Designing a nanobody against a Chitinivorax ferredoxin

The target was a ferredoxin from Chitinivorax, or possibly one domain of it. Ferredoxins are small iron-sulfur proteins that carry electrons. The site lay mainly in the first half of the chain, across a short helix, a strand and the neighboring loops.

Target sequence: MPSITFSSSTMPNEVTLEYVPDGSTTVLDLARLESLPIYWHCGLGTCGTCAARVTVLSGVERGMGNKERNVLIRFDKPAEVRPGDANWRLLCGYLLTGETLRVEW

The binder was a nanobody, a single antibody domain whose framework supports three variable loops, CDR1, CDR2 and CDR3.

Starting sequence: QVQLQESGGGLVEAGGSLRLSCLGSGLTSSISAMGWFRQAPGKEREFVASIRLKGGITNYADSVKGRFTISRDNAKNTVYLQMSSLKPEDTAVYYCAGRIEGFTLVWGQGTQVTVSS

Residues are numbered sequentially along each chain, without an antibody numbering scheme. Nothing here was measured: the structures were computed, and so was the effect of each substitution.

In the starting model, the nanobody's Ala33, Ser50, Arg99 and Leu105 gathered around Leu33 of the target helix. The framework took part too, with Phe37 and Arg45 meeting target Asp29 and Phe47 lying against target Arg32 and Trp40. Each round began from the best design so far, and its substitutions were kept only if the prediction improved.

Round 1. Leu105→Asp, in the nanobody's CDR3, was disfavored by the calculation. Leucine had rested against target Thr25, Leu30 and Leu33, whereas the aspartate variant could not be placed reliably on the target. Burying a negative charge in this largely nonpolar patch was probably costly, and Leu105 stayed.

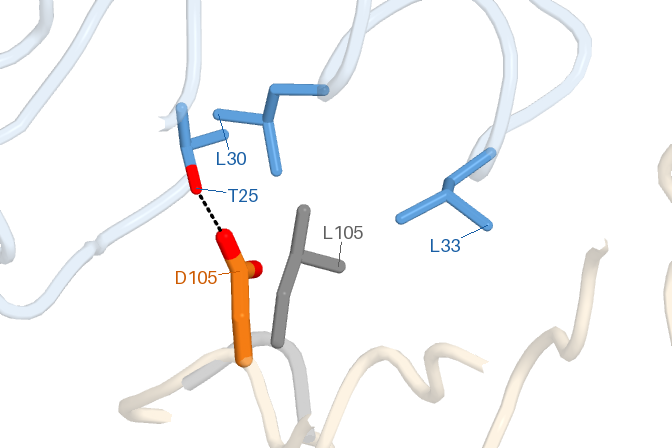
Leu105→Asp beside target Thr25, Leu30 and Leu33, with the old side chain in gray, the new one in orange and target residues in blue. Here and below, any dashes link polar atoms that lie close in one sampled model; the discussion ignores those that don't recur across predictions.

Round 2. With Gly35→Leu in CDR1, predicted affinity was lower. The glycine had only grazed target Leu33, and with leucine the model found no convincing arrangement of the complex. Glycine has no side chain, so it may have been leaving room that the target helix needed. It was retained.

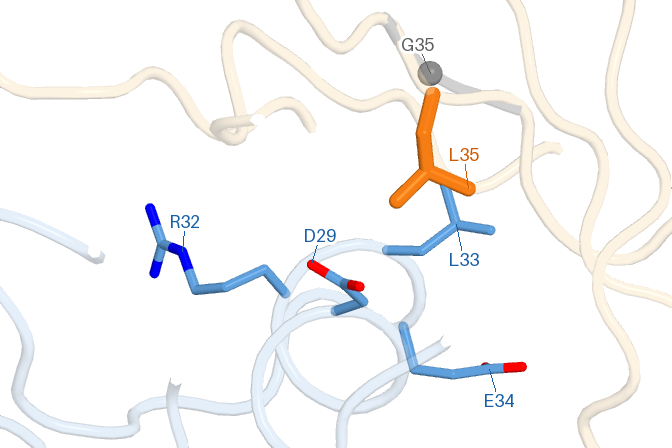
Gly35→Leu overlaid on the earlier design's pose, with target Asp29, Arg32, Leu33 and Glu34.

Round 3. Leu105→Val in CDR3 came out ahead and was carried forward. Valine kept the contacts with target Thr25 and Leu33 but no longer reached Leu30. Elsewhere, binder Phe37 gained contact with target Leu33 and binder Trp107 with target Asp29, while binder Ala33 eased away from target Leu33 and binder Asn59 lost its hydrogen bond to target Arg32. A shorter side chain that was still nonpolar may have let the framework settle closer to the helix.

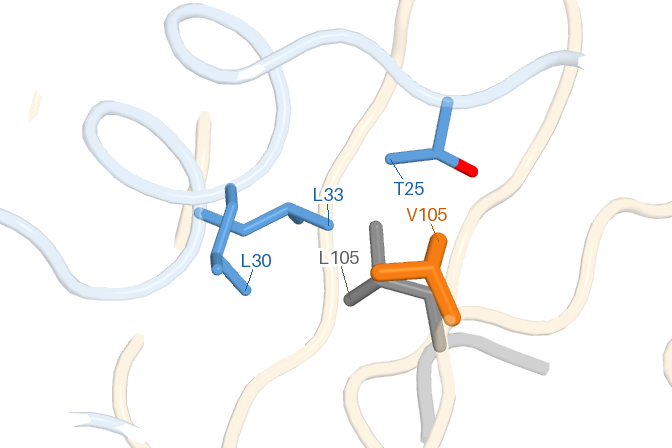
Leu105→Val with target Thr25, Leu30 and Leu33.

Round 4. Gly55→Thr in CDR2 left predicted affinity about the same and was not kept. Neither residue made a consistent contact with the target, which probably explains the indifference. A new contact between binder Glu44 and target Gly45 brought no evident benefit.

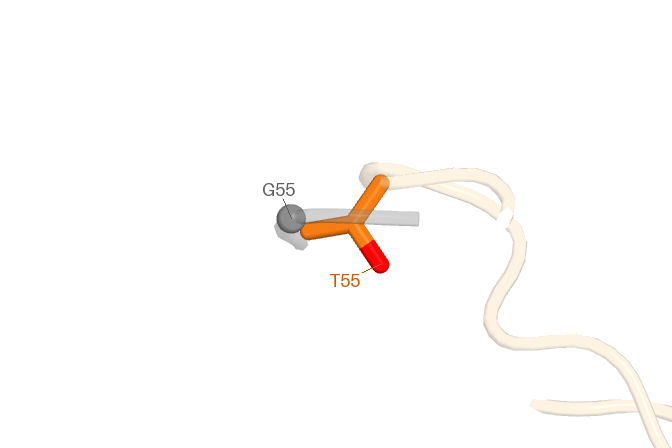
Gly55→Thr, with no target residue near enough to be drawn.

Round 5. Gly35→Phe in CDR1 was strongly disfavored by the calculation and was dropped. Where glycine had sat lightly beside target Leu33, the aromatic ring left the complex without a dependable model. As with leucine, crowding was the likely cause.

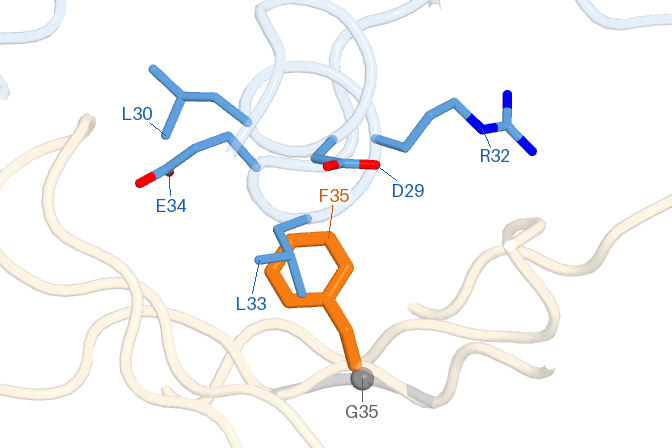
Gly35→Phe superimposed on the earlier design's pose, with target Asp29, Leu30, Arg32, Leu33 and Glu34.

Round 6. Arg52→His in CDR2 came out roughly level with the best design so far, so arginine stayed. Arginine had formed a salt bridge with target Glu34 and a hydrogen bond to its backbone, while histidine only brushed that residue. The contacts did not explain why giving up those bonds cost so little.

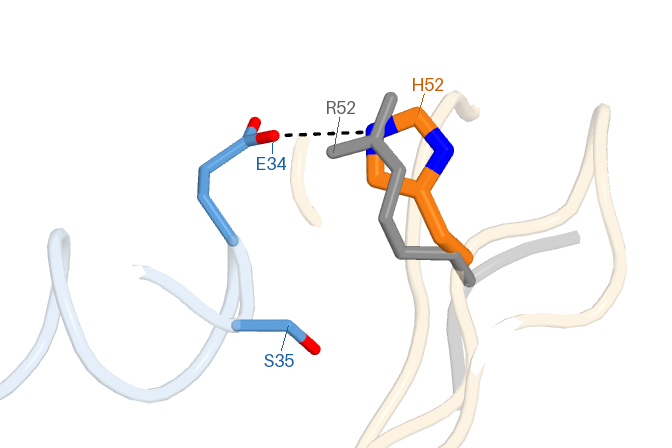
Arg52→His with target Glu34 and Ser35.

Round 7. Ala33→Ile in CDR1 gave a much higher predicted affinity and was adopted. Alanine had scarcely reached target Leu33, but isoleucine packed against both that residue and target Glu34. Binder Phe103 also picked up a contact with target Met1. The larger, branched side chain probably filled a gap over the helix and buried more nonpolar surface.

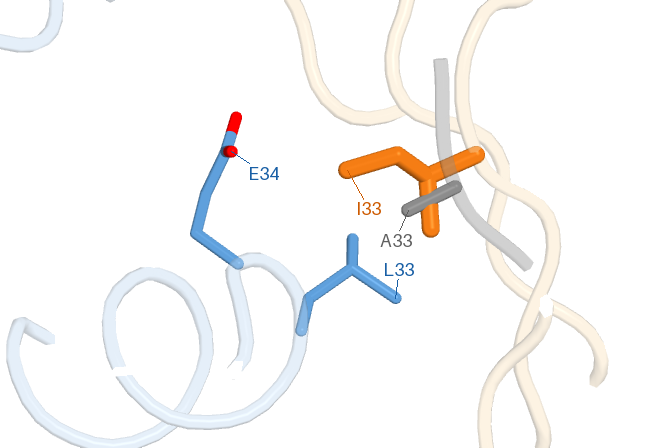
Binder Ala33→Ile with target Leu33 and Glu34.

Round 8. The variant with Val105→Tyr in CDR3 was expected to be a far weaker binder. Valine had fitted against target Thr25 and Leu33, and tyrosine yielded no trustworthy placement. Together with valine's advantage over leucine, this suggested a space too tight for a large ring. Val105 remained.

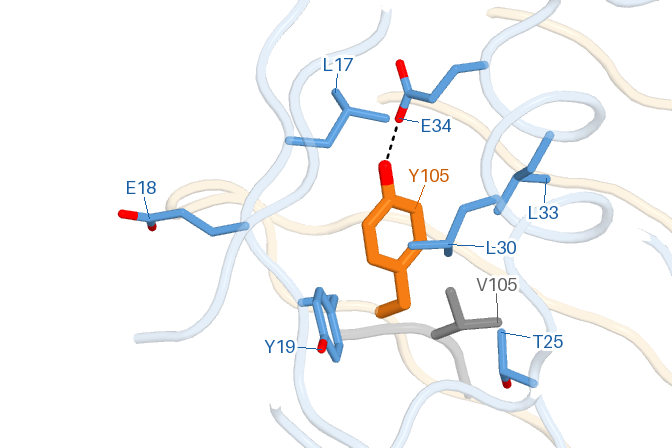
Val105→Tyr among target residues including Tyr19, Thr25, Leu30 and Leu33.

Round 9. Gly35→Arg in CDR1 fell far behind in the prediction and was discarded. Glycine's faint contact with target Leu33 gave way to an uncertain complex. Arginine is flexible, but it probably brought both too much bulk and an unwelcome charge next to that leucine.

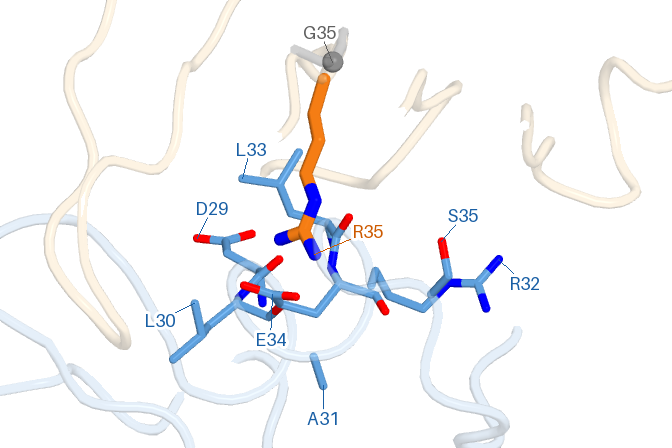
Gly35→Arg laid over the earlier design's pose, with target residues Asp29 through Ser35.

Round 10. The calculation neither favored nor disfavored Gly102→Ser in CDR3, and glycine was kept. Glycine had skimmed target Glu18, and serine skimmed both Glu18 and Tyr19. The position seemed to lie at the rim of the interface, where a small polar group added little.

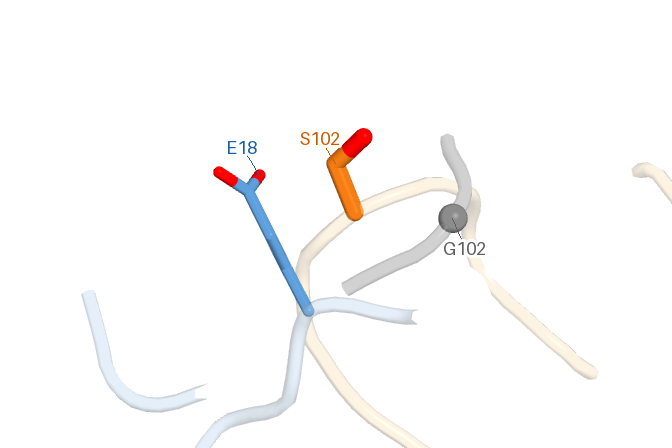
Gly102→Ser with target Glu18.

Round 11. Asn59→Asp in CDR2 was favored by the calculation and joined the best design so far. Asparagine had simply rested against target Ser35. Aspartate hydrogen-bonded to that serine and formed a salt bridge with target Arg32. Since the two side chains are nearly the same size, the gain probably came from placing a negative charge near these partners.

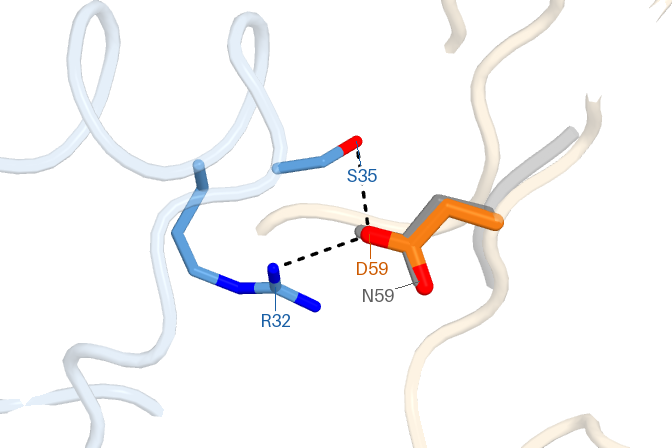
Asn59→Asp with target Arg32 and Ser35.

Round 12. Predicted affinity was much lower after Arg52→Leu in CDR2, which was rejected. Arginine's bonds to target Glu34 disappeared, and leucine found no lasting contact in their place. The nanobody also shifted on the target, and its Asp59 lost the hydrogen bond to target Ser35. Because histidine had been tolerated without the salt bridge, the trouble may have been leucine's nonpolar character or shape in this polar corner.

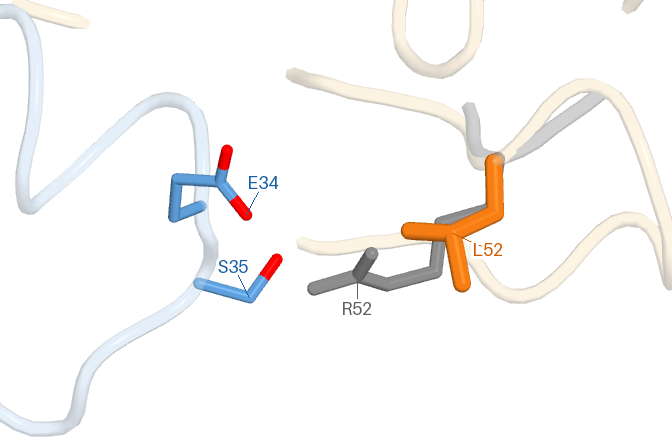
Arg52→Leu with target Glu34 and Ser35.

Round 13. Gly35→Tyr in CDR1 came out far behind. Glycine had allowed a close approach with minimal contact to target Leu33, but with tyrosine the model could not settle on a binding arrangement. Aliphatic, aromatic and charged replacements had now all been disfavored, pointing to size as the shared problem. Gly35 stayed.

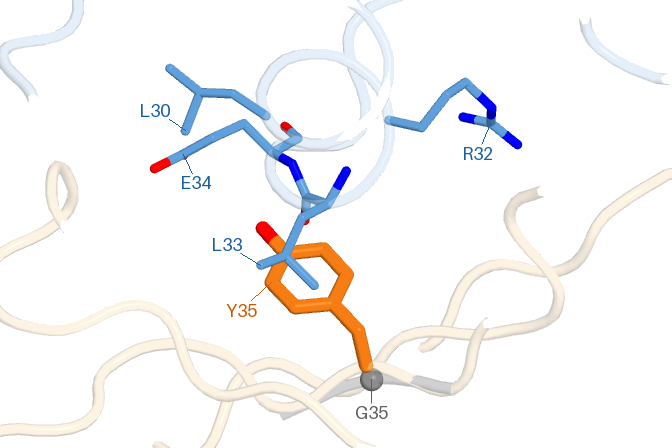
Gly35→Tyr overlaid on the earlier design's pose, with target Leu30, Arg32, Leu33 and Glu34.

Round 14. Ile33→Leu in CDR1 made little difference to predicted affinity, so isoleucine was retained. Both isomers lay against target Leu33 and Glu34. Binder Phe47 gained contact with target Leu33 and binder Phe103 with target Glu18 and Tyr19, while binder Val105 lost touch with target Thr25. Nonpolar bulk at binder position 33 appeared to matter more than the exact branching.

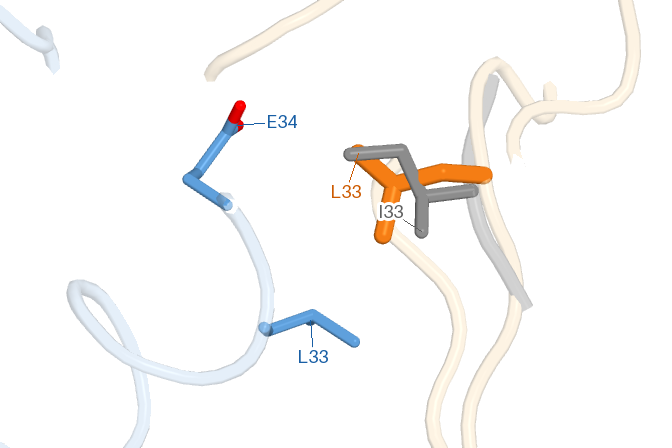
Binder Ile33→Leu with target Leu33 and Glu34.

Round 15. Ile33→Val in CDR1, Ser50→Tyr in CDR2 and Arg99→Lys in CDR3 were made together, and the set was strongly disfavored. Beforehand, Ile33 had covered target Leu33 and Glu34, and Ser50 had lightly touched target Leu33 and Ser35. Arg99 had stretched along target Leu30 and Leu33, with a salt bridge to Glu34 and a hydrogen bond to the Glu18 backbone. The variant had no reliable fit to compare. Valine may have filled less space, tyrosine may have crowded the helix, or lysine may have missed arginine's bonding pattern. No single substitution could be blamed, and none was kept.

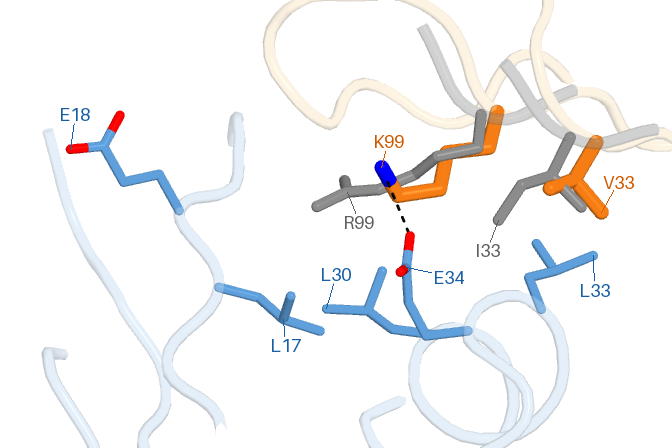
Binder Arg99→Lys and Ile33→Val with target Leu17, Glu18, Leu30, Leu33 and Glu34.

Round 16. Combining Ser50→Asn in CDR2 with Phe103→Gln and Thr104→Arg in CDR3 gave a design expected to be a stronger binder, and all three were carried forward. In place of serine's glancing contacts, Asn50 hydrogen-bonded to target Ser35 and the backbone of target Leu33. Gln103 preserved phenylalanine's contact with target Met1 and its backbone-to-backbone hydrogen bond with target Val20. Arg104 leaned on Val20, which threonine had hardly reached. The new hydrogen bonds and packing could both have helped, but their contributions could not be separated.

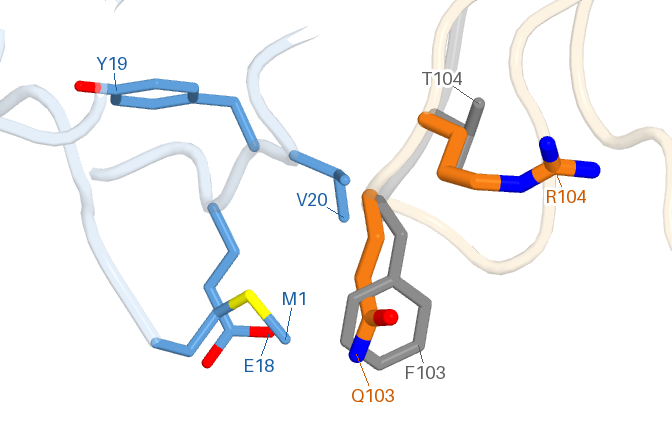
Phe103→Gln and Thr104→Arg with target Met1, Glu18, Tyr19 and Val20.

Round 17. Ile33→Leu in CDR1, Asn50→Leu in CDR2 and Arg104→Lys in CDR3 together gave a much lower predicted affinity and were not kept. Binder Leu33 touched target Leu33 but no longer Glu34. Leu50 traded asparagine's hydrogen bonds for packing on target Leu33, while Lys104 maintained the contact with target Val20. Binder Arg99 gained packing against target Glu34, but binder Arg52 lost its salt bridge to that residue. The hydrogen bond from binder Asp59 to target Ser35 also went, as did the contact of binder Glu44 with target Cys92. Ile33→Leu had been tolerated alone and lysine kept the positive charge, so Leu50 disturbing the polar network was a plausible cause, though it was never tested separately.

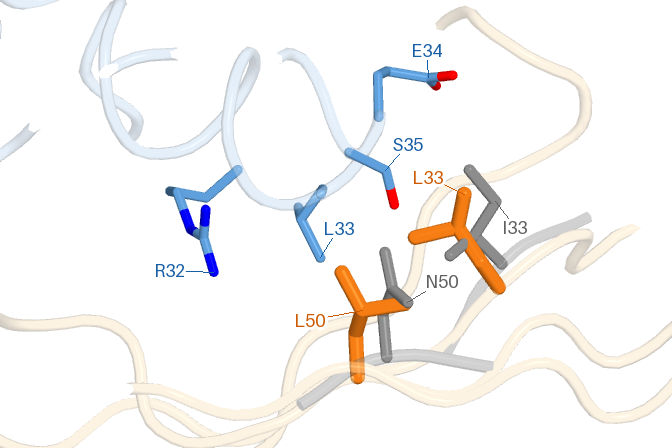
Binder Asn50→Leu and Ile33→Leu with target Arg32, Leu33, Glu34 and Ser35.

The best design overall was the one from round 16. It carried Ala33→Ile, Ser50→Asn, Asn59→Asp, Phe103→Gln, Thr104→Arg and Leu105→Val. Its interface was modelled with confidence, and its predicted affinity was far higher than that of the starting nanobody.

Final sequence: QVQLQESGGGLVEAGGSLRLSCLGSGLTSSISIMGWFRQAPGKEREFVANIRLKGGITDYADSVKGRFTISRDNAKNTVYLQMSSLKPEDTAVYYCAGRIEGQRVVWGQGTQVTVSS

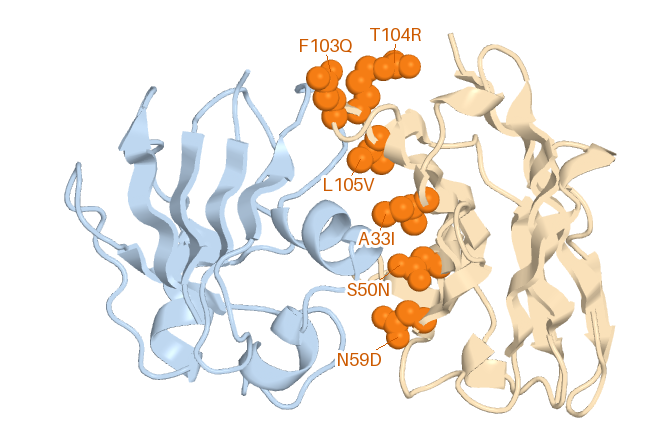
The whole final complex, with the target in pale blue, the binder in pale orange and the side chains that differ from the start as orange spheres.

For this target, the predictions favored a closely fitted nonpolar cradle around its Leu33. On the binder, that meant isoleucine or leucine at position 33, a compact valine at 105 and Phe37 alongside. Glycine at binder position 35 beat every replacement, although only large ones were tried.

Around that center, the favored design offered polar partners. Binder Arg52 and Arg99 paired with target Glu34, though histidine served about as well at 52. Binder Asn50 and Asp59 hydrogen-bonded to target Ser35, while the salt bridge that Asp59 first made with target Arg32 was not among the final contacts. Framework Arg45 paired with target Asp29, and Trp107 hydrogen-bonded to target Thr25, but neither was varied. CDR3 held target Val20 through packing by Arg104 and a backbone hydrogen bond from position 103, which both phenylalanine and glutamine supplied.

The predictions argued against bulk at binder position 35, aspartate or a large ring at 105, and leucine at 52. Tyrosine and leucine at 50 were also suspect, though tested only in combination, and small changes at the peripheral positions 55 and 102 gained nothing. Overall, they favored a binder that filled the space around target Leu33 without crowding it and kept polar side chains facing target Glu34 and Ser35.